# Reading a Nanobody Interface on a VapC-Family Toxin

The target is a bacterial VapC-family toxin, from a type II toxin-antitoxin system, and the binder is a nanobody.

Target sequence: MNYLIDTDVLIDWLRGKKTVLRFFQETKGVLYYSSITRKELLVGCNNISEKERILNLLRTMRIVRVDPVIALKASEFLNKYPNNPLYKSDSLIAATACVKKCFL
Starting nanobody: EVQLLESGGGLVQAGDSLRLSCAASGRTDSIYAMGWFRQAPGKEREFVAAISLVFDSIYYADSVKGRFTISRDNAKNTVYLQMNSLKPEDTAIYYCAAIGGYGPYKVYILSNYNYWGQGTQVTVSS

A model of the two together, with the target as the first chain:
Amino acid sequence: MNYLIDTDVLIDWLRGKKTVLRFFQETKGVLYYSSITRKELLVGCNNISEKERILNLLRTMRIVRVDPVIALKASEFLNKYPNNPLYKSDSLIAATACVKKCFL
Amino acid sequence: EVQLLESGGGLVQAGDSLRLSCAASGRTDSIYAMGWFRQAPGKEREFVAAISLVFDSIYYADSVKGRFTISRDNAKNTVYLQMNSLKPEDTAIYYCAAIGGYGPYKVYILSNYNYWGQGTQVTVSS
């Protein structure tokens, strides 16, 4: 079973949350992350050491970049909820999961 | 929600040491960082020190580096600020603060802190 791992799960992994650590140890499927998630994590880092820890963690997973198919799907989601300001990043993550047929 | 309880403030003389404590309670499993800010009379609240509970990384304002040490007790969700070589300029109300949420967050930015303690007065006389 393939998973798209978001920012919240990666933060919980870094803090050592037992349920998340067990999930990563036991999952048999492919783990993906969006290029958007990488950008969000790196922008919020306080120093280069934190950035290096993020990049090392992400090396264990596969990146999914926003392509034209994902962008079109995200546009469809935004058209359904045009006045929701939180939807821009969320729509790209939701579209990525939809196009790649991953669980969030 | 998260509640923060500070202790350890007081009146001391220049050169003395003082240790502040801040205990977090409530939904403490969602805390990203804990830290200290201070506000001197007539001044804006300013960053002093913080510890990220996610990265276990520590930050200090330049004005306190080498004199103040932030630390934590993982078992108690408690953060300490050891203040050595105190100066009259350190006189302020000291606030414990926490960032709740998943992050990532810059820990020196005041607007990222959404939980605040009541403040404890530290007065350093010459």
């Amino acid at each position: 079973m393939n998973y798209l791992i978001d920012t919240d799960v990666l933060i919980d992994w870094l803090r050592g949350k037992k349920t998340v650590l067990r999930f990563f140890q036991e999952t048999k499927g492919v783990l993906y992350y969006s290029s958007i998630t990488r950008k969000e994590l790196l922008v919020g880092c306080n120093n280069i050491s934190e950035k290096e820890r993020i990049l090392n963690l992400l090396r264990t997973m596969r990146i999914v970049r926003v392509d034209p198919v994902i962008a079109l799907k995200a546009s469809e989601f935004l058209n359904k909820y045009p006045n929701n300001p939180l939807y821009k990043s969320d729509s790209l993550i939701a579209a990525t999961a939809c196009v790649k047929k991953c669980f969030l | 929600e998260v509640q923060l309880l500070e202790s350890g403030g007081g009146l001391v003389q220049a050169g003395d040491s003082l240790r502040l404590s801040c205990a977090a309670s409530g939904r403490t499993d969602s805390i990203y960082a804990m830290g200290w800010f201070r506000q001197a009379p007539g001044k804006e609240r300013e960053f002093v020190a913080a510890i990220s509970l996610v990265f276990d990384s520590i930050y200090y304002a330049d004005s306190v580096k080498g004199r103040f040490t932030i630390s934590r007790d993982n078992a108690k969700n408690t953060v300490y600020l050891q203040m050595n070589s105190l100066k009259p300029e350190d006189t302020a109300i000291y606030y414990c603060a926490a960032i709740g949420g998943y992050g990532p967050y810059k820990v020196y930015i005041l607007s990222n802190y959404n939980y605040w303690g009541q403040g404890t007065q530290v007065t350093v006389s010459s």

Where does the nanobody sit? On the target, helical residues Ile11, Asp12, Leu14 and Arg15 form one side of the site, and Glu40, Leu41, Val43 and Gly44 another. The loop Cys45, Asn46, Asn47 follows, then helical Glu50, Arg53 and Ile54. It is a mixed surface: greasy patches, charges of both signs, and a polar loop.

All three binder loops take part. In CDR1, Asp29 hydrogen-bonds through its backbone to target Arg15, and Tyr32 lies on Ile11. In CDR2, Val54 and Phe55 cover greasy ground, Ser57 hydrogen-bonds to Glu50, and Tyr59 meets Asn46 and Asn47. In CDR3, Tyr102 through Val107 run along Glu40 to Asn46.

Every structure here, and every statement about binding, comes from computation and not from a laboratory measurement. Each step changes the parent, meaning the best design so far.

## 1. Leu110 and Asn112

Problem: Two changes fall late in CDR3: proline in place of Leu110 and aspartate in place of Asn112. Is this variant a poorer binder of the target than the parent?

Solution: No, it is predicted to be a much better one, and both changes carry forward. Yet neither position has a steady target contact, before or after. The differences appear elsewhere: Tyr32 now reaches target Arg15, Phe55 reaches Cys45, and Tyr102 moves from Asp8 and Asp12 onto Ile11, while Val54 loses Ile11. Proline's rigidity may steady the loop, but that is an inference, and the two changes are not separated.

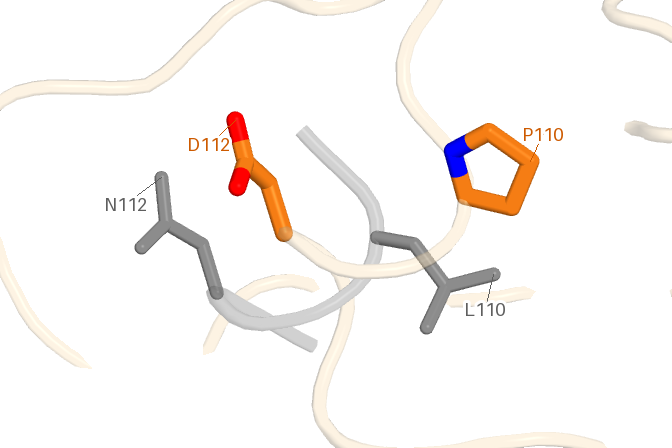
Proline in place of Leu110 and aspartate in place of Asn112, old side chains gray and new ones orange; no target residue, which would be blue, is close enough to be drawn. Here and below, any dashes link polar atoms that lie close in one sampled model; only those that persist from model to model count as bonds in the text.

## 2. Pro104 and Tyr105

Problem: In mid-CDR3, arginine comes in place of Pro104 and lysine in place of Tyr105. Relative to the parent, is this a tighter or a looser binder?

Solution: Tighter, by prediction, and by a plain margin; both changes join the parent. Pro104 only grazed target Val43 and Gly44, whereas Arg104 lies firmly against Val43. Tyr105 lay on Asn46 and also held it through a backbone hydrogen bond; Lys105 keeps only the bond. Both newcomers are positively charged, and the site includes acidic Glu40 and Glu50, so charge attraction may help, although no direct contact with either acid is modelled.

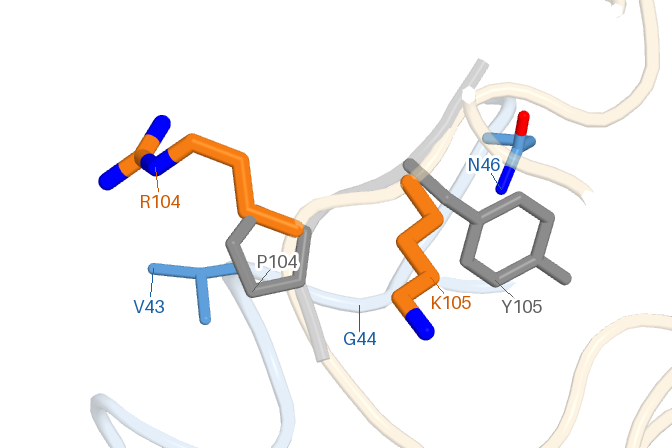
Arginine in place of Pro104 and lysine in place of Tyr105, near target Val43, Gly44 and Asn46.

## 3. Leu53 and Tyr102

Problem: Now methionine replaces Leu53 in CDR2, and histidine replaces Tyr102 in CDR3. Is the binding of nanobody to target lower or higher?

Solution: Lower, the model predicts, so the parent stays. Residue 53 only brushes target Arg15 either way. At 102 there is more to see. Tyrosine lies against Ile11, Leu41 and Gly44, and its side chain hydrogen-bonds to the backbone of Leu41. Histidine turns to Thr7 and Ile11 and hydrogen-bonds to Asp8. Tyr32 also leaves Ile11 and Arg15. Histidine's smaller, more polar ring is probably a weaker cover for Leu41, though methionine may share the blame.

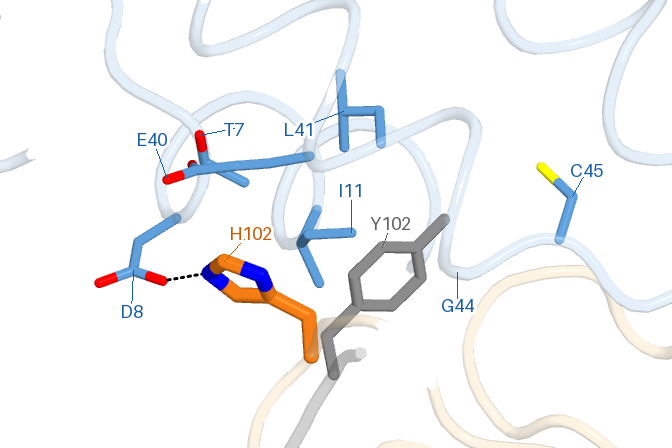
Histidine in place of Tyr102, near target Thr7, Asp8, Ile11, Glu40, Leu41, Gly44 and Cys45.

## 4. Ser52 and Gly103

Problem: Arginine is placed at Ser52 in CDR2, and leucine at Gly103 in CDR3. What is the expected affinity change?

Solution: A large decrease, and the parent is kept. In the parent, Ser52 lightly touches target Glu50, and Gly103 does the same to Val43 and Gly44. The variant has no reliably modelled placement, so its new contacts cannot be read. Both replacements are much larger than what they replace, and crowding is a reasonable inference, but which one matters more remains open.

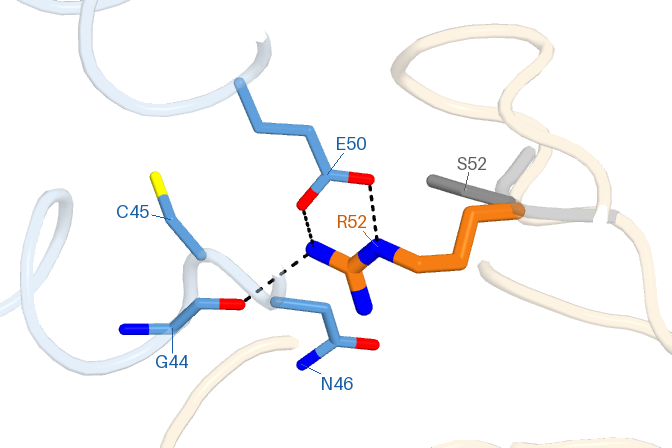
Arginine in place of Ser52, near target Gly44, Cys45, Asn46 and Glu50.

## 5. Val54 and Tyr102

Problem: Histidine returns at Tyr102, this time with phenylalanine in place of Val54 in CDR2. Does the pair leave binding unchanged?

Solution: No, predicted binding goes down sharply; the parent stands. Val54 lies against target Leu14 and Arg15, and Tyr102 has the contacts described in step 3. The variant's pose is too uncertain to show what replaces them. Histidine at 102 also did badly beside methionine at 53, but the drop is larger here. That hints, without proving, that phenylalanine is too bulky for valine's place.

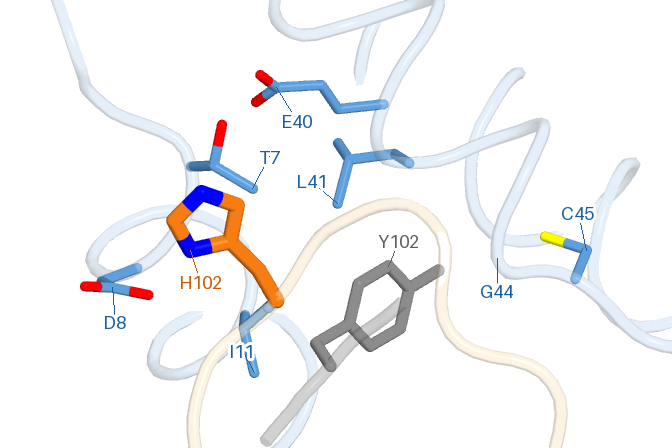
Histidine in place of Tyr102, near target Thr7, Asp8, Ile11, Glu40, Leu41, Gly44 and Cys45.

## 6. Asp29 and Tyr102

Problem: Tyrosine goes in place of Asp29 in CDR1, and threonine in place of Tyr102. Is this a poorer binder than the parent?

Solution: Yes, far poorer by prediction, and neither change is kept. Asp29 offers target Arg15 a backbone hydrogen bond, while Tyr102 covers Ile11, Leu41 and Gly44. No dependable complex is modelled for the variant. Threonine is small and has no ring, so it probably cannot cover that greasy patch, but the change at 29 clouds the verdict.

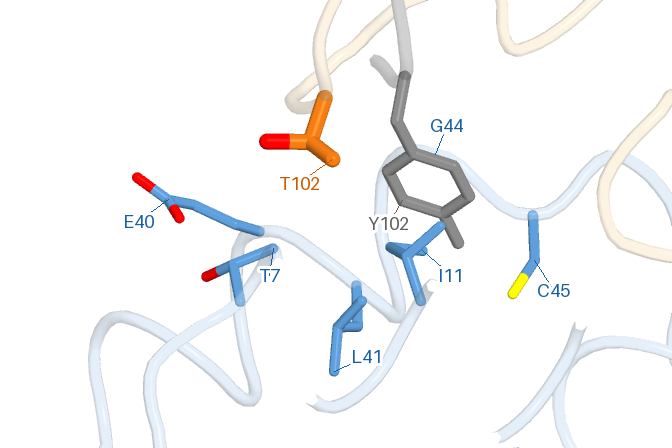
Threonine in place of Tyr102, near target Thr7, Ile11, Glu40, Leu41, Gly44 and Cys45.

## 7. Tyr59 and Arg104

Problem: Phenylalanine takes the place of Tyr59 at the end of CDR2, and leucine that of Arg104. Tighter or looser than the parent?

Solution: Much looser, according to the prediction, so the parent is unchanged. Tyr59 lies on target Asn46 and hydrogen-bonds to Asn47 and Glu50. Phe59 still lies on Asn46 but, without the hydroxyl, loses both hydrogen bonds. Leu104 trades Val43 for Ile11, Leu41 and Gly44, so it gains greasy contact while giving up a charge. The lost hydrogen bonds are a likely part of the cost, not a proven whole.

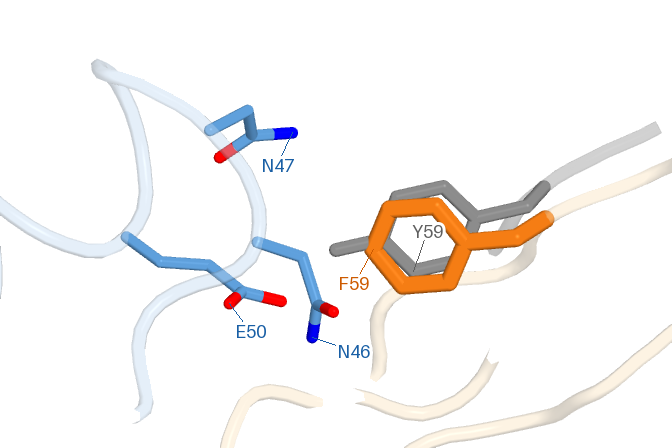
Phenylalanine in place of Tyr59, near target Asn46, Asn47 and Glu50.

## 8. Asp29 and Leu53

Problem: What if phenylalanine stands in place of Asp29 and glutamate in place of Leu53? Is binding lower or higher?

Solution: Lower, in the model's estimate, and the parent remains. The contacts do not tell us why. Residue 29 keeps its backbone hydrogen bond to target Arg15, Ser30 adds another, and residue 53 still merely brushes Arg15. Even an acid placed near that arginine brings no visible new bond.

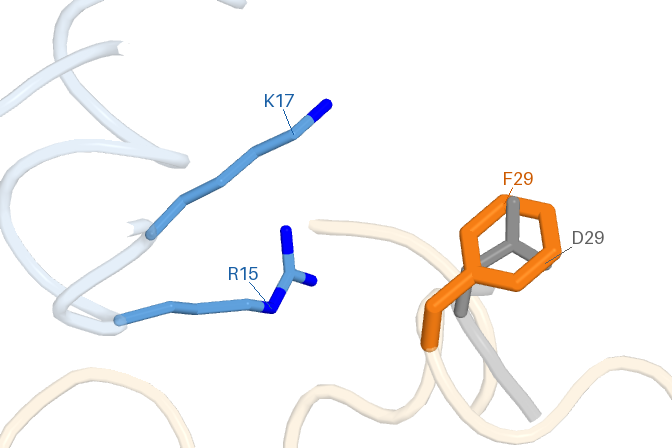
Phenylalanine in place of Asp29, near target Arg15 and Lys17.

## 9. Tyr32 and Lys105

Problem: Asparagine is put in place of Tyr32 in CDR1, and aspartate in place of Lys105. What affinity change is expected?

Solution: A large decrease; the parent holds. Tyr32 lies against target Ile11 and Arg15, but Asn32 scarcely meets them. Asp105 loses the backbone hydrogen bond to Asn46 and reverses the charge. Lys106 gains a bond to the backbone of Cys45, which does not rescue the prediction. Asparagine, small and without a ring, probably covers too little surface, though the two changes cannot be separated.

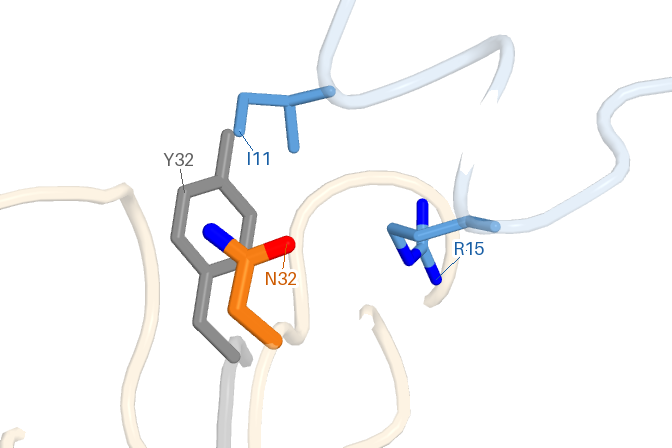
Asparagine in place of Tyr32, near target Ile11 and Arg15.

## 10. Arg104 and Lys106

Problem: Two glycines enter CDR3, in place of Arg104 and of Lys106. Does this leave binding unchanged?

Solution: No, it is predicted to fall a long way, and the parent is retained. Arg104's hold on target Val43 shrinks to a graze, and residue 106, already a light contact, touches still less. Nearby, Tyr59 loses its hydrogen bond to Asn47 and Lys105 its backbone bond to Asn46. Glycine has no side chain to offer, and two positive charges disappear, which probably hurts.

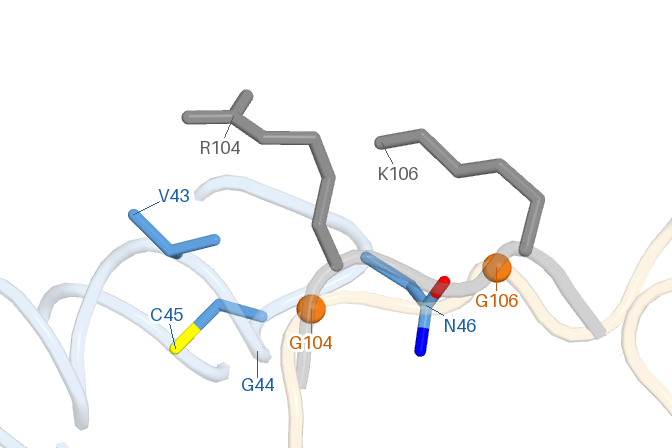
Glycine in place of Arg104 and of Lys106, near target Val43, Gly44, Cys45 and Asn46.

## 11. Thr28 and Val107

Problem: Aspartate appears twice, in place of Thr28 in CDR1 and of Val107 in CDR3. Is the result a poorer binder than the parent?

Solution: Yes, much poorer by prediction; neither aspartate is kept. Thr28's faint touch on target Arg15 vanishes, as does Val107's backbone hydrogen bond to Asn46. Tyr32 leaves Ile11 and Arg15 as well. Lys106 picks up a backbone bond to Asn46, but the balance is still poor. A charge in place of greasy valine may disturb this end of the loop, an inference the pairing leaves untested.

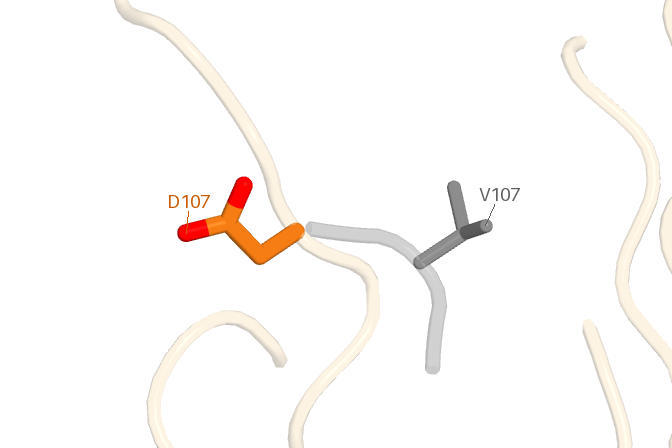
Aspartate in place of Val107, with the old binder laid onto the new pose; no target residue is close enough to be drawn.

## 12. Ser52 and Gly103

Problem: Step 4 put large residues here. Now glycine replaces Ser52 and alanine replaces Gly103. Tighter or looser?

Solution: Far looser, the prediction says, and the parent is kept. The light touches of Ser52 on target Glu50, and of Gly103 on Val43 and Gly44, have no readable successors, because the new pose is not trustworthy. Alanine is only slightly larger than glycine, so position 103 may have little room to spare, but the loss of serine could matter too.

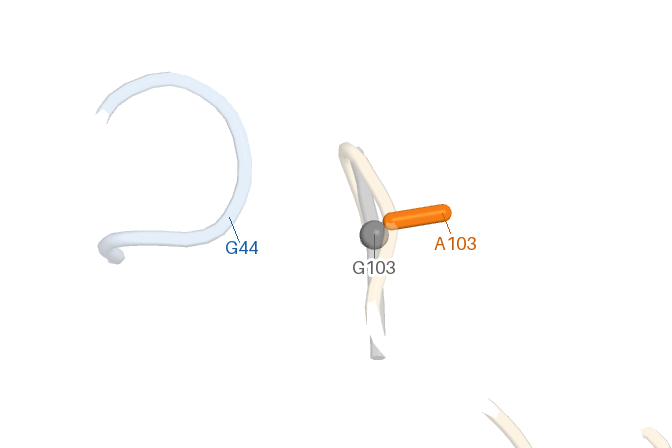
Alanine in place of Gly103, near target Gly44.

## 13. Tyr59 and Gly100

Problem: Histidine now takes the place of Tyr59, with arginine in place of Gly100 in CDR3. Is binding lower or higher?

Solution: Higher, by a plain predicted margin, and both changes enter the parent. His59 still lies on target Asn46 and hydrogen-bonds to Glu50, though not to Asn47. Arg100 has no steady contact. Elsewhere, Tyr32 gains a hydrogen bond to Arg15 and Lys106 one to the backbone of Cys45, while Phe55 leaves Leu14. Unlike phenylalanine in step 7, histidine can hydrogen-bond, which probably makes it acceptable here; the gain itself belongs to the pair.

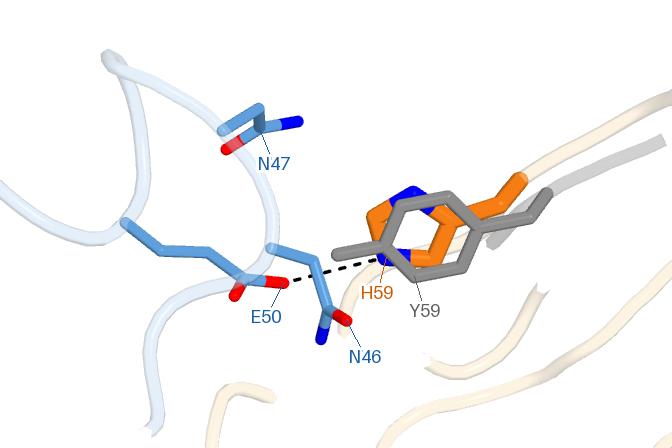
Histidine in place of Tyr59, near target Asn46, Asn47 and Glu50.

## 14. Val54 and Gly103

Problem: Aspartate comes in place of both Val54 and Gly103. What affinity change is expected?

Solution: A large decrease, leaving the parent as it was. Val54 lies against target Ile11, Leu14 and Arg15, and Gly103 grazes Val43 and Gly44. What the aspartates do is unclear, since the pose is unreliable. A charged group is probably a poor partner for Ile11 and Leu14, but either change could be responsible.

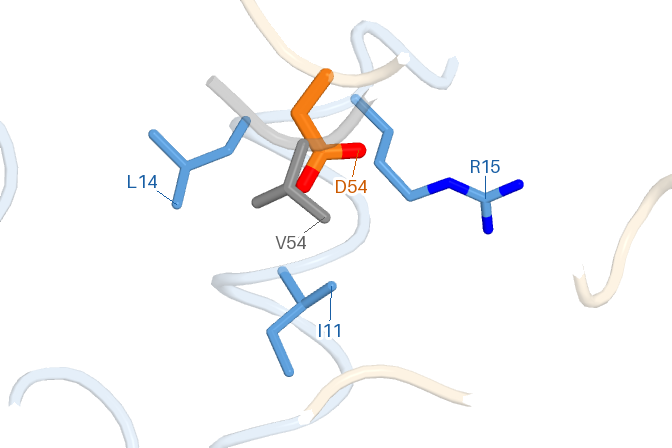
Aspartate in place of Val54, laid onto the earlier design's pose, near target Ile11, Leu14 and Arg15.

## 15. Val54 and Arg104

Problem: A gentler change at 54, isoleucine for valine, comes with phenylalanine in place of Arg104. Is binding unchanged?

Solution: No, it is predicted to go down, and the parent stays. Ile54 keeps all three of valine's partners, and Phe104 still lies on target Val43. Losses appear elsewhere: Tyr32's hydrogen bond to Arg15 and Phe55's contact with Cys45. Removing the positive charge at 104 may contribute, as it may have in steps 7 and 10.

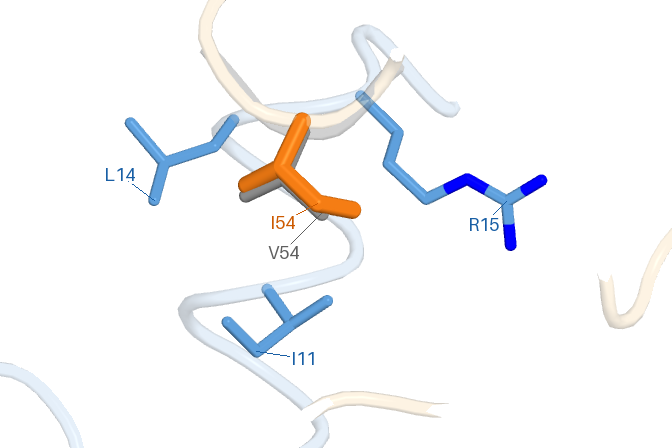
Isoleucine in place of Val54, near target Ile11, Leu14 and Arg15.

## 16. Asp29 and Tyr102

Problem: Asparagine stands in place of Asp29, and tryptophan in place of Tyr102. Is this a poorer binder than the parent?

Solution: No, it is predicted to be about equivalent, so the parent is not replaced. Asn29 keeps the backbone hydrogen bond to target Arg15. Trp102 still covers Ile11, Leu41 and Gly44, and its side chain bonds to the backbone of Glu40 instead of Leu41. Another large aromatic ring seems able to do tyrosine's job.

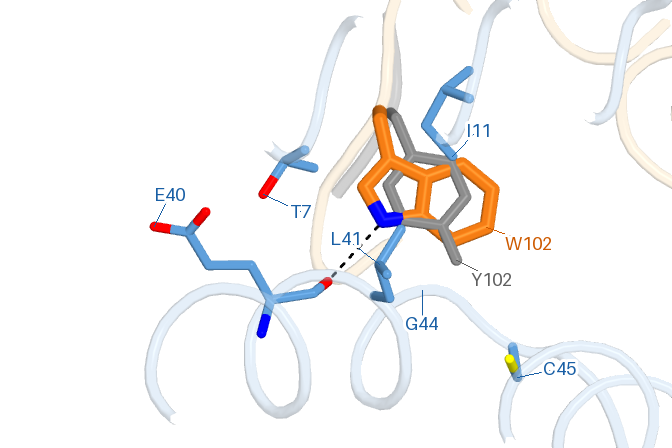
Tryptophan in place of Tyr102, near target Thr7, Ile11, Glu40, Leu41, Gly44 and Cys45.

## The best design

The best design is the parent from step 13. It carries His59, Arg100, Arg104, Lys105, Pro110 and Asp112, and is predicted to bind far better than the start, with moderate confidence in its interface.

Best nanobody: EVQLLESGGGLVQAGDSLRLSCAASGRTDSIYAMGWFRQAPGKEREFVAAISLVFDSIHYADSVKGRFTISRDNAKNTVYLQMNSLKPEDTAIYYCAAIRGYGRKKVYIPSDYNYWGQGTQVTVSS

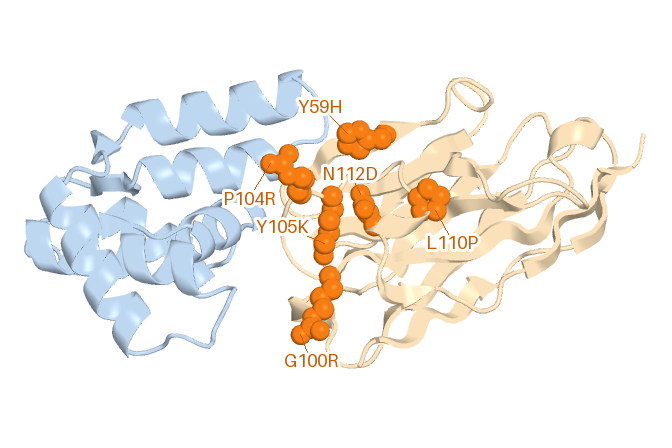
The whole complex, target pale blue and nanobody pale orange, with side chains that differ from the start as orange spheres.

## What does this target want from a binder?

The predictions favor a large aromatic at 102, over target Ile11, Leu41 and Gly44: tryptophan matches tyrosine, while histidine and threonine appear only in weaker variants. They favor tyrosine at 32, beside Ile11 and Arg15, and valine at 54, where phenylalanine, aspartate and even isoleucine all came with losses. Position 59 seems to want a ring that can hydrogen-bond to Glu50.

Along CDR3, positive charge looks helpful at 104 and perhaps at 105 and 106, near Val43 to Asn46. Position 29 works through its backbone, so its side chain is harder to judge. Best avoided, on this evidence, are any side chain at 103, changes at 52, and aspartate at 105 or 107.

Nearly all of this rests on paired changes, so treat each rule as a lead to test singly. And remember Pro110 and Asp112: the pair came with a large predicted gain without touching the target at all.